# Interface chemistry of an antibody Fv against a gammaproteobacterial regulatory protein

The site on this regulatory protein from Gammaproteobacteria posed a mixed chemical problem. A binder had to cover tryptophan, phenylalanine and methionine on a largely helical surface while accommodating hydroxyl groups, an aspartate, and a tail with opposite charges side by side. All structures here were predicted, and the binding outcomes were computed from their interfaces, not measured.

Target sequence: MILIKIIRGFISTKQSYLMKFRKCSSFETLEKVFERLCEKNSGVASLEISGAYDHRKAELTMKKLYDKVPASVWTFVRE

Starting Fv: VH: QVQLVQSGAEVKKPGSSVKVSCKASGYNILDYLIEWVRQAPGQGLEWMGIIVPKYDTTDYNQRFKGRVTITADESTSTAYMELSSLRSEDTAVYYCARYDNRRDSVDELWGQGTLVTVSS VL: DIVMTQTPLSLSVTPGQPASISCRSSQSLFSPNVKNVLHWYLQKPGQSPQLLIYEVSKRFSGVPDRFSGSGSGTDFTLKISRVEAEDVGVYYCMQLLQLPWTFGQGTKLEIK

Predicted complex (target, then binder):
């Protein structure tokens, strides 16, 4: 019961940020949404936002959606 | 000064395993990607795999059929490559390399190499 | 696997003269999405490999401008406009389009 809630909560939180970032079709828009979310959030939420942001950067770079970004893809991702 | 320092040369018997270490100094191992490349005597370079410590994810050359395992330990700033079920054709110098393509340019640094000799 | 074929396998050059090394891939390295699909490395005698050219034509930090890279599709070239004694070693191309990432077999450059 508790493990299921924790997993769903974690997946839902990161996934919800990723779904917001997936509305961005450009790096410029993504950067603006990321900055806004970081200003409004701190602590554990900041880690989830950063993880989802990195994930979306990889997706925009490769023009492909991923459930999990492969290690080799990160060699193409710029800051 | 930024360095990758690898563990020393090893002599192994066929069927055993070897674990080569690659210690990062002068930077945080979570900031970079680590690749492993080997070179048999008198031969060219062969890519083995990559780890992204920040995301705890790896990709391997399937040529090794699951015999290779790449890991990283943040607390010791050390990456490891373990090769199991060793054969004589695994005799090679094993290199780790740090890779970063952030910003405008690529940053890359190689360890000094570790000779692994597999002999009966 | 993408096979990378280098020619020549060995090259002997008089100091001050140009050198050219070819690398051909078994399939096109074109990607509409990514550009970082071909690198060149130099391994000097007794040393670890070192990055020379990345993304086909971009010189790595500290690499002299006498080194240049070019090409597209299946055909890539590394040129040295004026070979110096410090350029001796084995040159490798590497593709990063498709796993496993693969190297060419190497081109040994010597001074005549």
């Amino acid at each position: 019961m508790i493990l299921i809630k924790i997993i769903r909560g974690f997946i839902s939180t990161k996934q919800s940020y990723l779904m917001k970032f997936r509305k961005c079709s450009s790096f410029e828009t993504l950067e603006k949404v990321f900055e806004r979310l970081c200003e409004k959030n701190s602590g554990v939420a900041s880690l989830e936002i950063s993880g989802a942001y990195d994930h979306r950067k990889a997706e925009l770079t490769m023009k492909k959606l991923y459930d999990k970004v492969p290690a080799s893809v990160w060699t193409f991702v710029r800051e | 000064q930024v360095q990758l320092v690898q563990s020393g040369a090893e002599v192994k018997k066929p069927g055993s395993s070897v674990k080569v270490s690659c210690k990062a100094s002068g930077y945080n191992i979570l900031d970079y990607l680590i690749e492993w490349v080997r070179q048999a005597p008198g031969q060219g370079l062969e890519w083995m795999g990559i780890i992204v410590p920040k995301y705890d994810t790896t990709d391997y050359n399937q040529r090794f059929k699951g015999r290779v395992t790449i890991t990283a330990d943040e607390s010791t700033s050390t990456a490891y490559m373990e090769l199991s079920s060793l054969r004589s054709e695994d005799t090679a110098v094993y290199y780790c390399a740090r890779y970063d393509n952030r910003r405008d340019s690529v940053d890359e640094l190689w360890g000094q190499g570790t000779l692994v000799t597999v002999s009966s | 696997d993408i096979v990378m074929t280098q020619t020549p396998l060995s090259l002997s050059v008089t100091p001050g003269q140009p050198a050219s090394i070819s690398c051909r891939s078994s399939q096109s390295l074109f990607s509409p999405n990514v550009k970082n699909v071909l690198h060149w490395y130099l391994q000097k005698p007794g040393q670890s490999p070192q990055l020379l050219i990345y993304e086909v034509s971009k010189r790595f930090s500290g690499v002299p401008d006498r080194f240049s890279g070019s090409g597209s599709g299946t055909d890539f070239t590394l040129k040295i406009s004026r070979v110096e004694a410090e350029d001796v070693g084995v040159y490798y191309c590497m593709q990063l389009l498709q796993l496993p990432w693969t190297f060419g077999q190497g081109t040994k450059l010597e001074i005549k």

Numbering is sequential along each chain. Binder residues are marked VH or VL, and unmarked residues belong to the target. Each mutant was made from and compared with the baseline, the best design up to that point.

1. VH D100V replaced a CDR-H3 aspartate that had no steady contact with the target. The predicted effect was large and positive, and the mutant became the baseline. The valine lay against E79, while neighbouring VH N101 gained hydrogen bonds to R78 and the backbones of F76 and E79. Removing a negative charge near the acidic end of the target probably let the loop settle there.

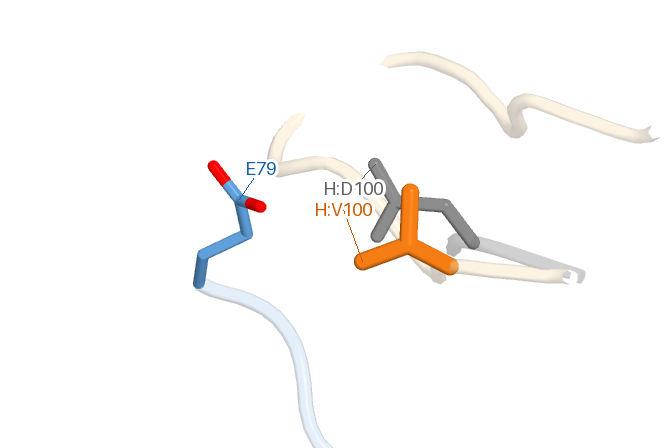
VH D100V beside target E79, with the old side chain gray, the new one orange and the target blue. The close-ups each come from a single predicted structure, whose polar contacts are dashed; only those that persist from model to model count as bonds in the text.

2. VH Y99F took the hydroxyl off a CDR-H3 ring that rested on T75. Predicted binding was about the same, so the baseline stood. Phenylalanine kept the contact, suggesting that the hydroxyl added little.

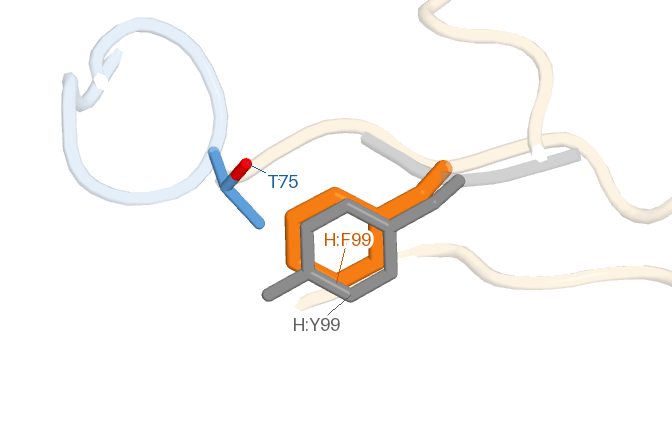
VH Y99F with target T75.

3. VH N101L was combined with VL V34L/V37I. The asparagine had hydrogen-bonded along the stretch from T75 to E79; both CDR-L1 valines touched F76, and VL V34 also met M62. The predicted effect was neutral, and none was kept. The larger VL side chains held the same partners, whereas VH L101 made no lasting contact. Better VL packing may have offset the lost hydrogen bonds, but the changes were not tested separately.

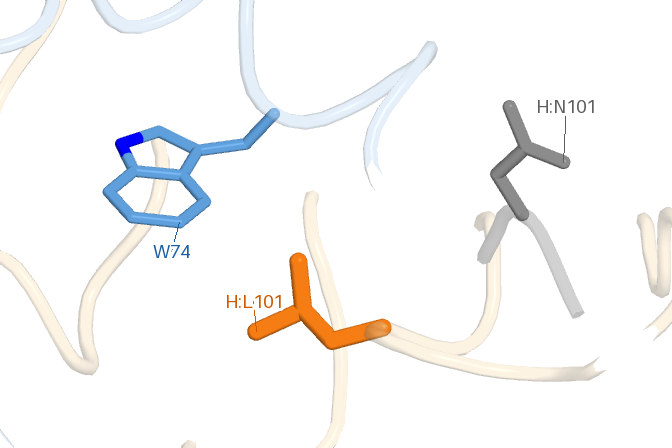
VH N101L near target W74, with the old binder laid onto the new pose.

4. VH V52I enlarged a CDR-H2 side chain seated against A71 and W74. Predicted binding was much weaker, and the change was dropped. Isoleucine reached the same residues, but VH N101 lost its hydrogen bonds to R78 and the F76 backbone. Extra bulk in a tight space may have shifted the Fv enough to disturb CDR-H3.

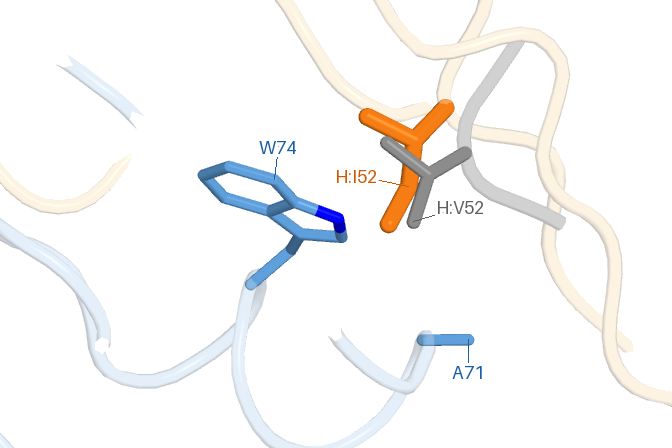
VH V52I with target A71 and W74.

5. VH L33T put a smaller, polar residue in place of a CDR-H1 leucine that covered W74 and T75. Predicted binding hardly moved, and leucine stayed. Threonine touched only W74, so the contact with T75 appeared dispensable, perhaps because other side chains also covered it.

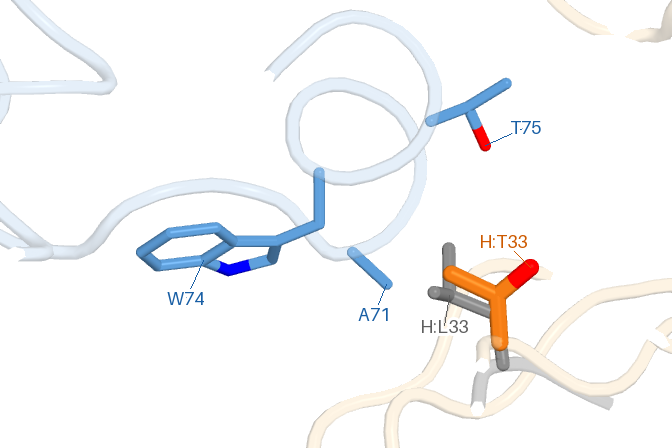
VH L33T with target A71, W74 and T75.

6. VH V52Y/D59I came with VL E55D. The valine had touched A71 and W74, the aspartate had hydrogen-bonded to A71 and S72, and the glutamate had formed a salt bridge with R78. The predicted effect was strongly negative, and the baseline was retained. The complex could not be modelled reliably, leaving the new contacts unknown. Crowding by tyrosine, lost hydrogen bonds and a shorter reach to R78 were all plausible causes.

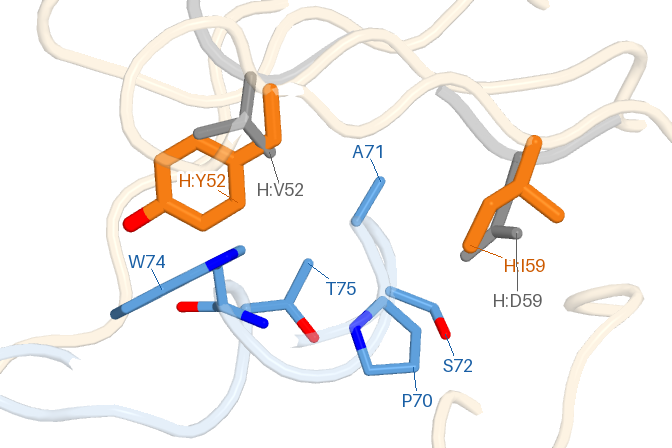
VH V52Y/D59I laid onto the earlier design's pose, with target P70, A71, S72, W74 and T75.

7. VH V52N exchanged the valine against A71 and W74 for a small amide. Predicted binding was stronger, making this the baseline. Asparagine kept only the W74 contact, while VH I50 and VH D59 settled against S72 and VH T57 reached K68. Some contacts went, including VL V37 with F76 and the hydrogen bond from VH N101 to R78. Taken with the isoleucine result, this suggested that a compact, flat side chain let CDR-H2 seat better than a bulkier aliphatic one.

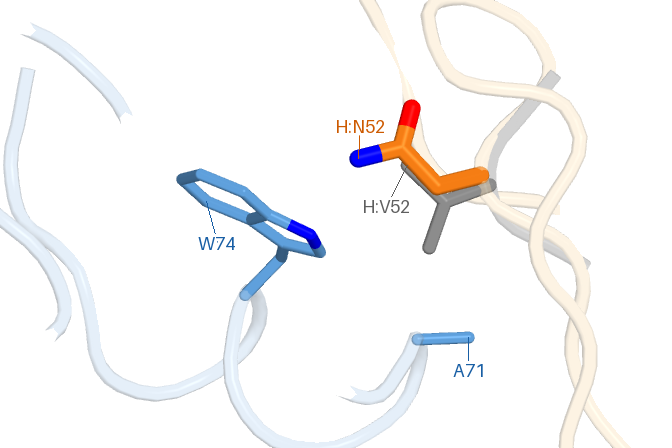
VH V52N with target A71 and W74.

8. VL P32Q altered a CDR-L1 proline that only grazed K63. With predicted binding essentially unchanged, the proline was kept. Glutamine remained just as marginal, as suited a position on the rim, and a new contact between VL L96 and F76 brought no evident benefit.

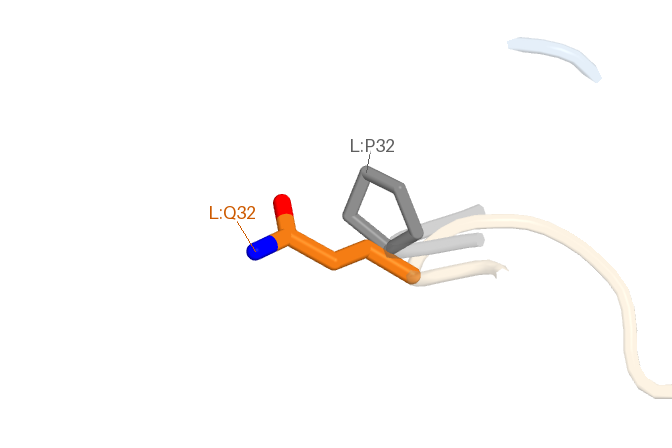
VL P32Q, with no target residue near enough to draw.

9. VH T57Y introduced an aromatic ring where a CDR-H2 threonine met K68 and A71. The mutant had far weaker predicted binding and was set aside. Tyrosine touched the same residues, but VH D59 no longer lay against S72, and the salt bridge from VL E55 to R78 broke. The ring probably displaced the Fv, with consequences across the interface.

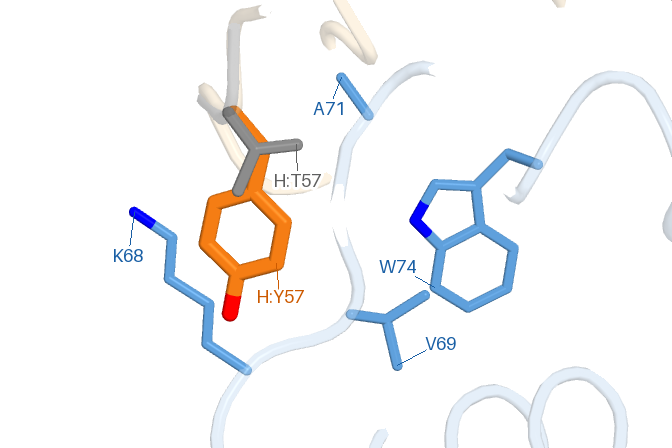
VH T57Y with target K68, V69, A71 and W74.

10. VH Y99F was joined by VL V34I/N36L. The tyrosine had rested on T75 and the valine on M62 and F76, while the asparagine only brushed T75 and F76. The predicted effect was positive, and all three changes entered the baseline. VH F99 and VL I34 kept their partners, VL L36 sat against T75 and F76, and VL L96 and VL W101 closed in on F76, although VH R103 lost a backbone hydrogen bond to R78. Since VH Y99F alone had been neutral, a fuller hydrophobic enclosure of F76 was the likeliest explanation, though no single change could be credited.

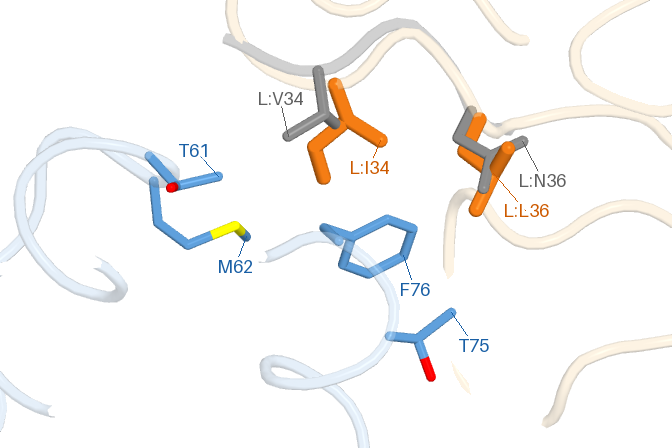
VL V34I/N36L with target T61, M62, T75 and F76.

11. VL N33F replaced a CDR-L1 asparagine that contacted M62 and K63 and hydrogen-bonded to the M62 backbone. There was no appreciable predicted effect, and the baseline stood. Phenylalanine lay against both residues without the hydrogen bond, so added nonpolar surface may have made up for it.

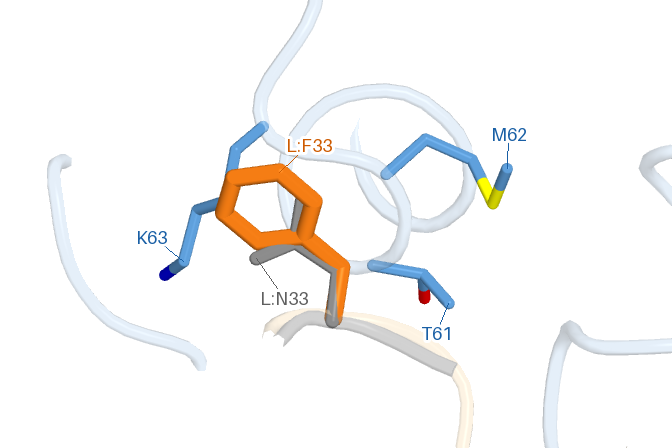
VL N33F with target T61, M62 and K63.

12. VH Y55N removed a CDR-H2 ring that leaned on D54 and W74 and hydrogen-bonded to D54. Predicted binding weakened sharply, so tyrosine remained. No dependable arrangement of the complex emerged. Asparagine was probably too short to reach D54 and cover W74 as tyrosine had.

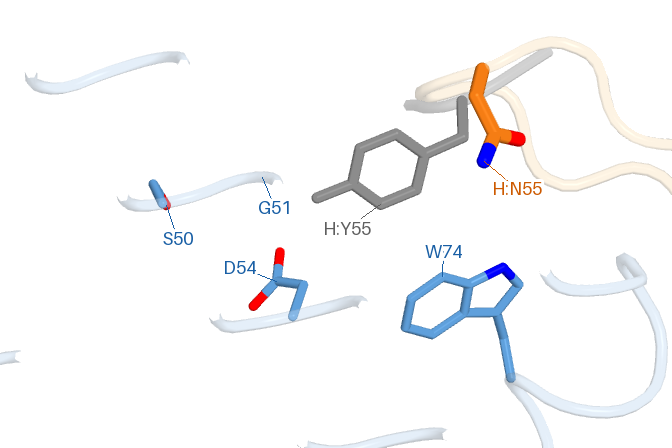
VH Y55N laid onto the earlier design's pose, with target S50, G51, D54 and W74.

13. VH R103G stripped the side chain from a CDR-H3 residue in glancing contact with R78 and E79. Predicted binding stayed level, and the change was not adopted. Glycine still skimmed R78, which lost both its salt bridge with VL E55 and its proximity to the positive VL K58. The lost attraction and the relieved repulsion may have cancelled.

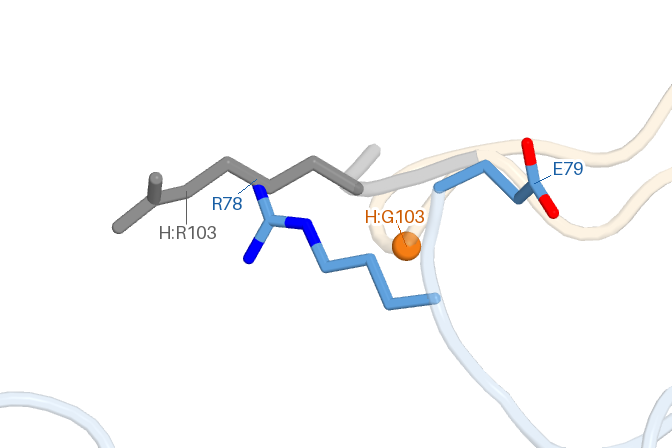
VH R103G with target R78 and E79.

14. VH D59K reversed the charge of a CDR-H2 residue that hydrogen-bonded to S72 and to the backbones of A71 and S72. A large negative predicted effect left the aspartate in place. The mutant could not be positioned on the target with confidence. A carboxylate suits the exposed backbone NH groups at the start of a helix, and lysine presumably failed because its side chain cannot accept their hydrogen bonds.

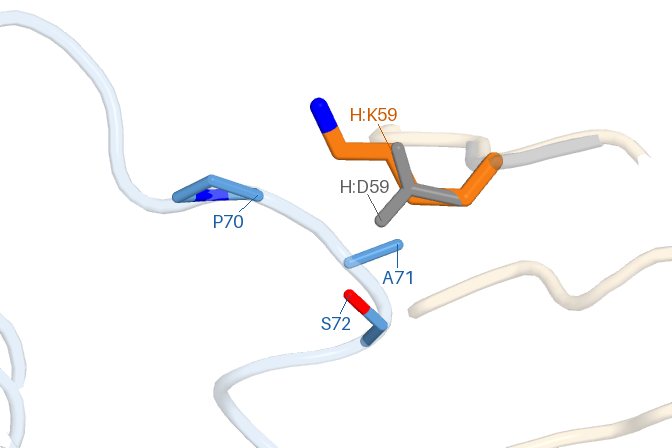
VH D59K laid onto the earlier design's pose, with target P70, A71 and S72.

15. VL K58E reversed the charge of a CDR-L2 lysine lying close to the similarly charged R78. Predicted binding was weaker, and lysine was retained. Glutamate found no stable partner, and the Fv adopted a different pose. The contacts did not explain why a seemingly complementary charge fared worse.

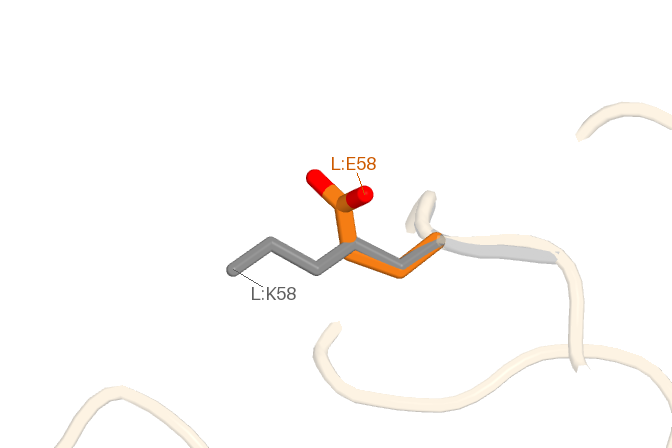
VL K58E, with the old binder laid onto the new pose and no target residue near enough to draw.

The best design was mutant 10, which carried VH V52N/Y99F/D100V and VL V34I/N36L. Its predicted binding was much stronger than that of the starting Fv, and its interface was modelled with confidence.

Final Fv: VH: QVQLVQSGAEVKKPGSSVKVSCKASGYNILDYLIEWVRQAPGQGLEWMGIINPKYDTTDYNQRFKGRVTITADESTSTAYMELSSLRSEDTAVYYCARFVNRRDSVDELWGQGTLVTVSS VL: DIVMTQTPLSLSVTPGQPASISCRSSQSLFSPNIKLVLHWYLQKPGQSPQLLIYEVSKRFSGVPDRFSGSGSGTDFTLKISRVEAEDVGVYYCMQLLQLPWTFGQGTKLEIK

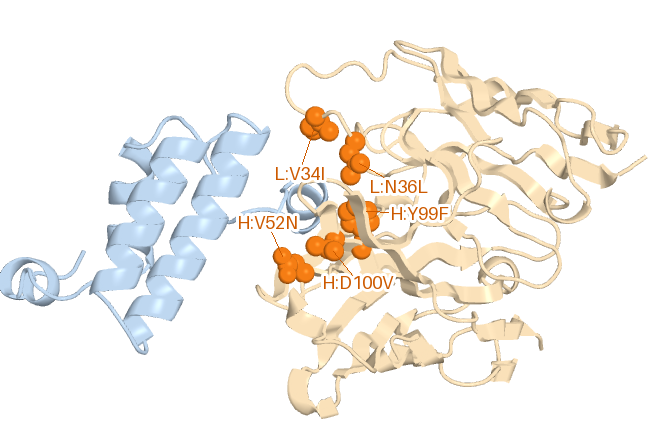
The final complex, with the target pale blue, the binder pale orange and side chains that differ from the start as orange spheres.

Against this target, the predictions favored two CDR-H2 anchors: tyrosine at VH 55, spanning D54 and W74, and aspartate at VH 59, accepting hydrogen bonds from A71 and S72. Between them they favored compact residues, asparagine at VH 52 and threonine at VH 57. Near E79 they preferred valine to an acid at VH 100, with VH N101 bonding to the target backbone. Around T75 and F76 they favored a hydrophobic set that included isoleucine at VL 34 and leucine at VL 36. Salt bridges from VH K54 to D54, VH R102 to E79 and VL E55 to R78 completed the modelled interface, though none of these residues was changed alone. VH 33, VH 103, VL 32 and VL 33 tolerated the changes tried, and VH 99 accepted either tyrosine or phenylalanine. The predictions argued against added bulk at VH 52 or VH 57, loss of the ring at VH 55, and charge reversal at VH 59 or VL 58.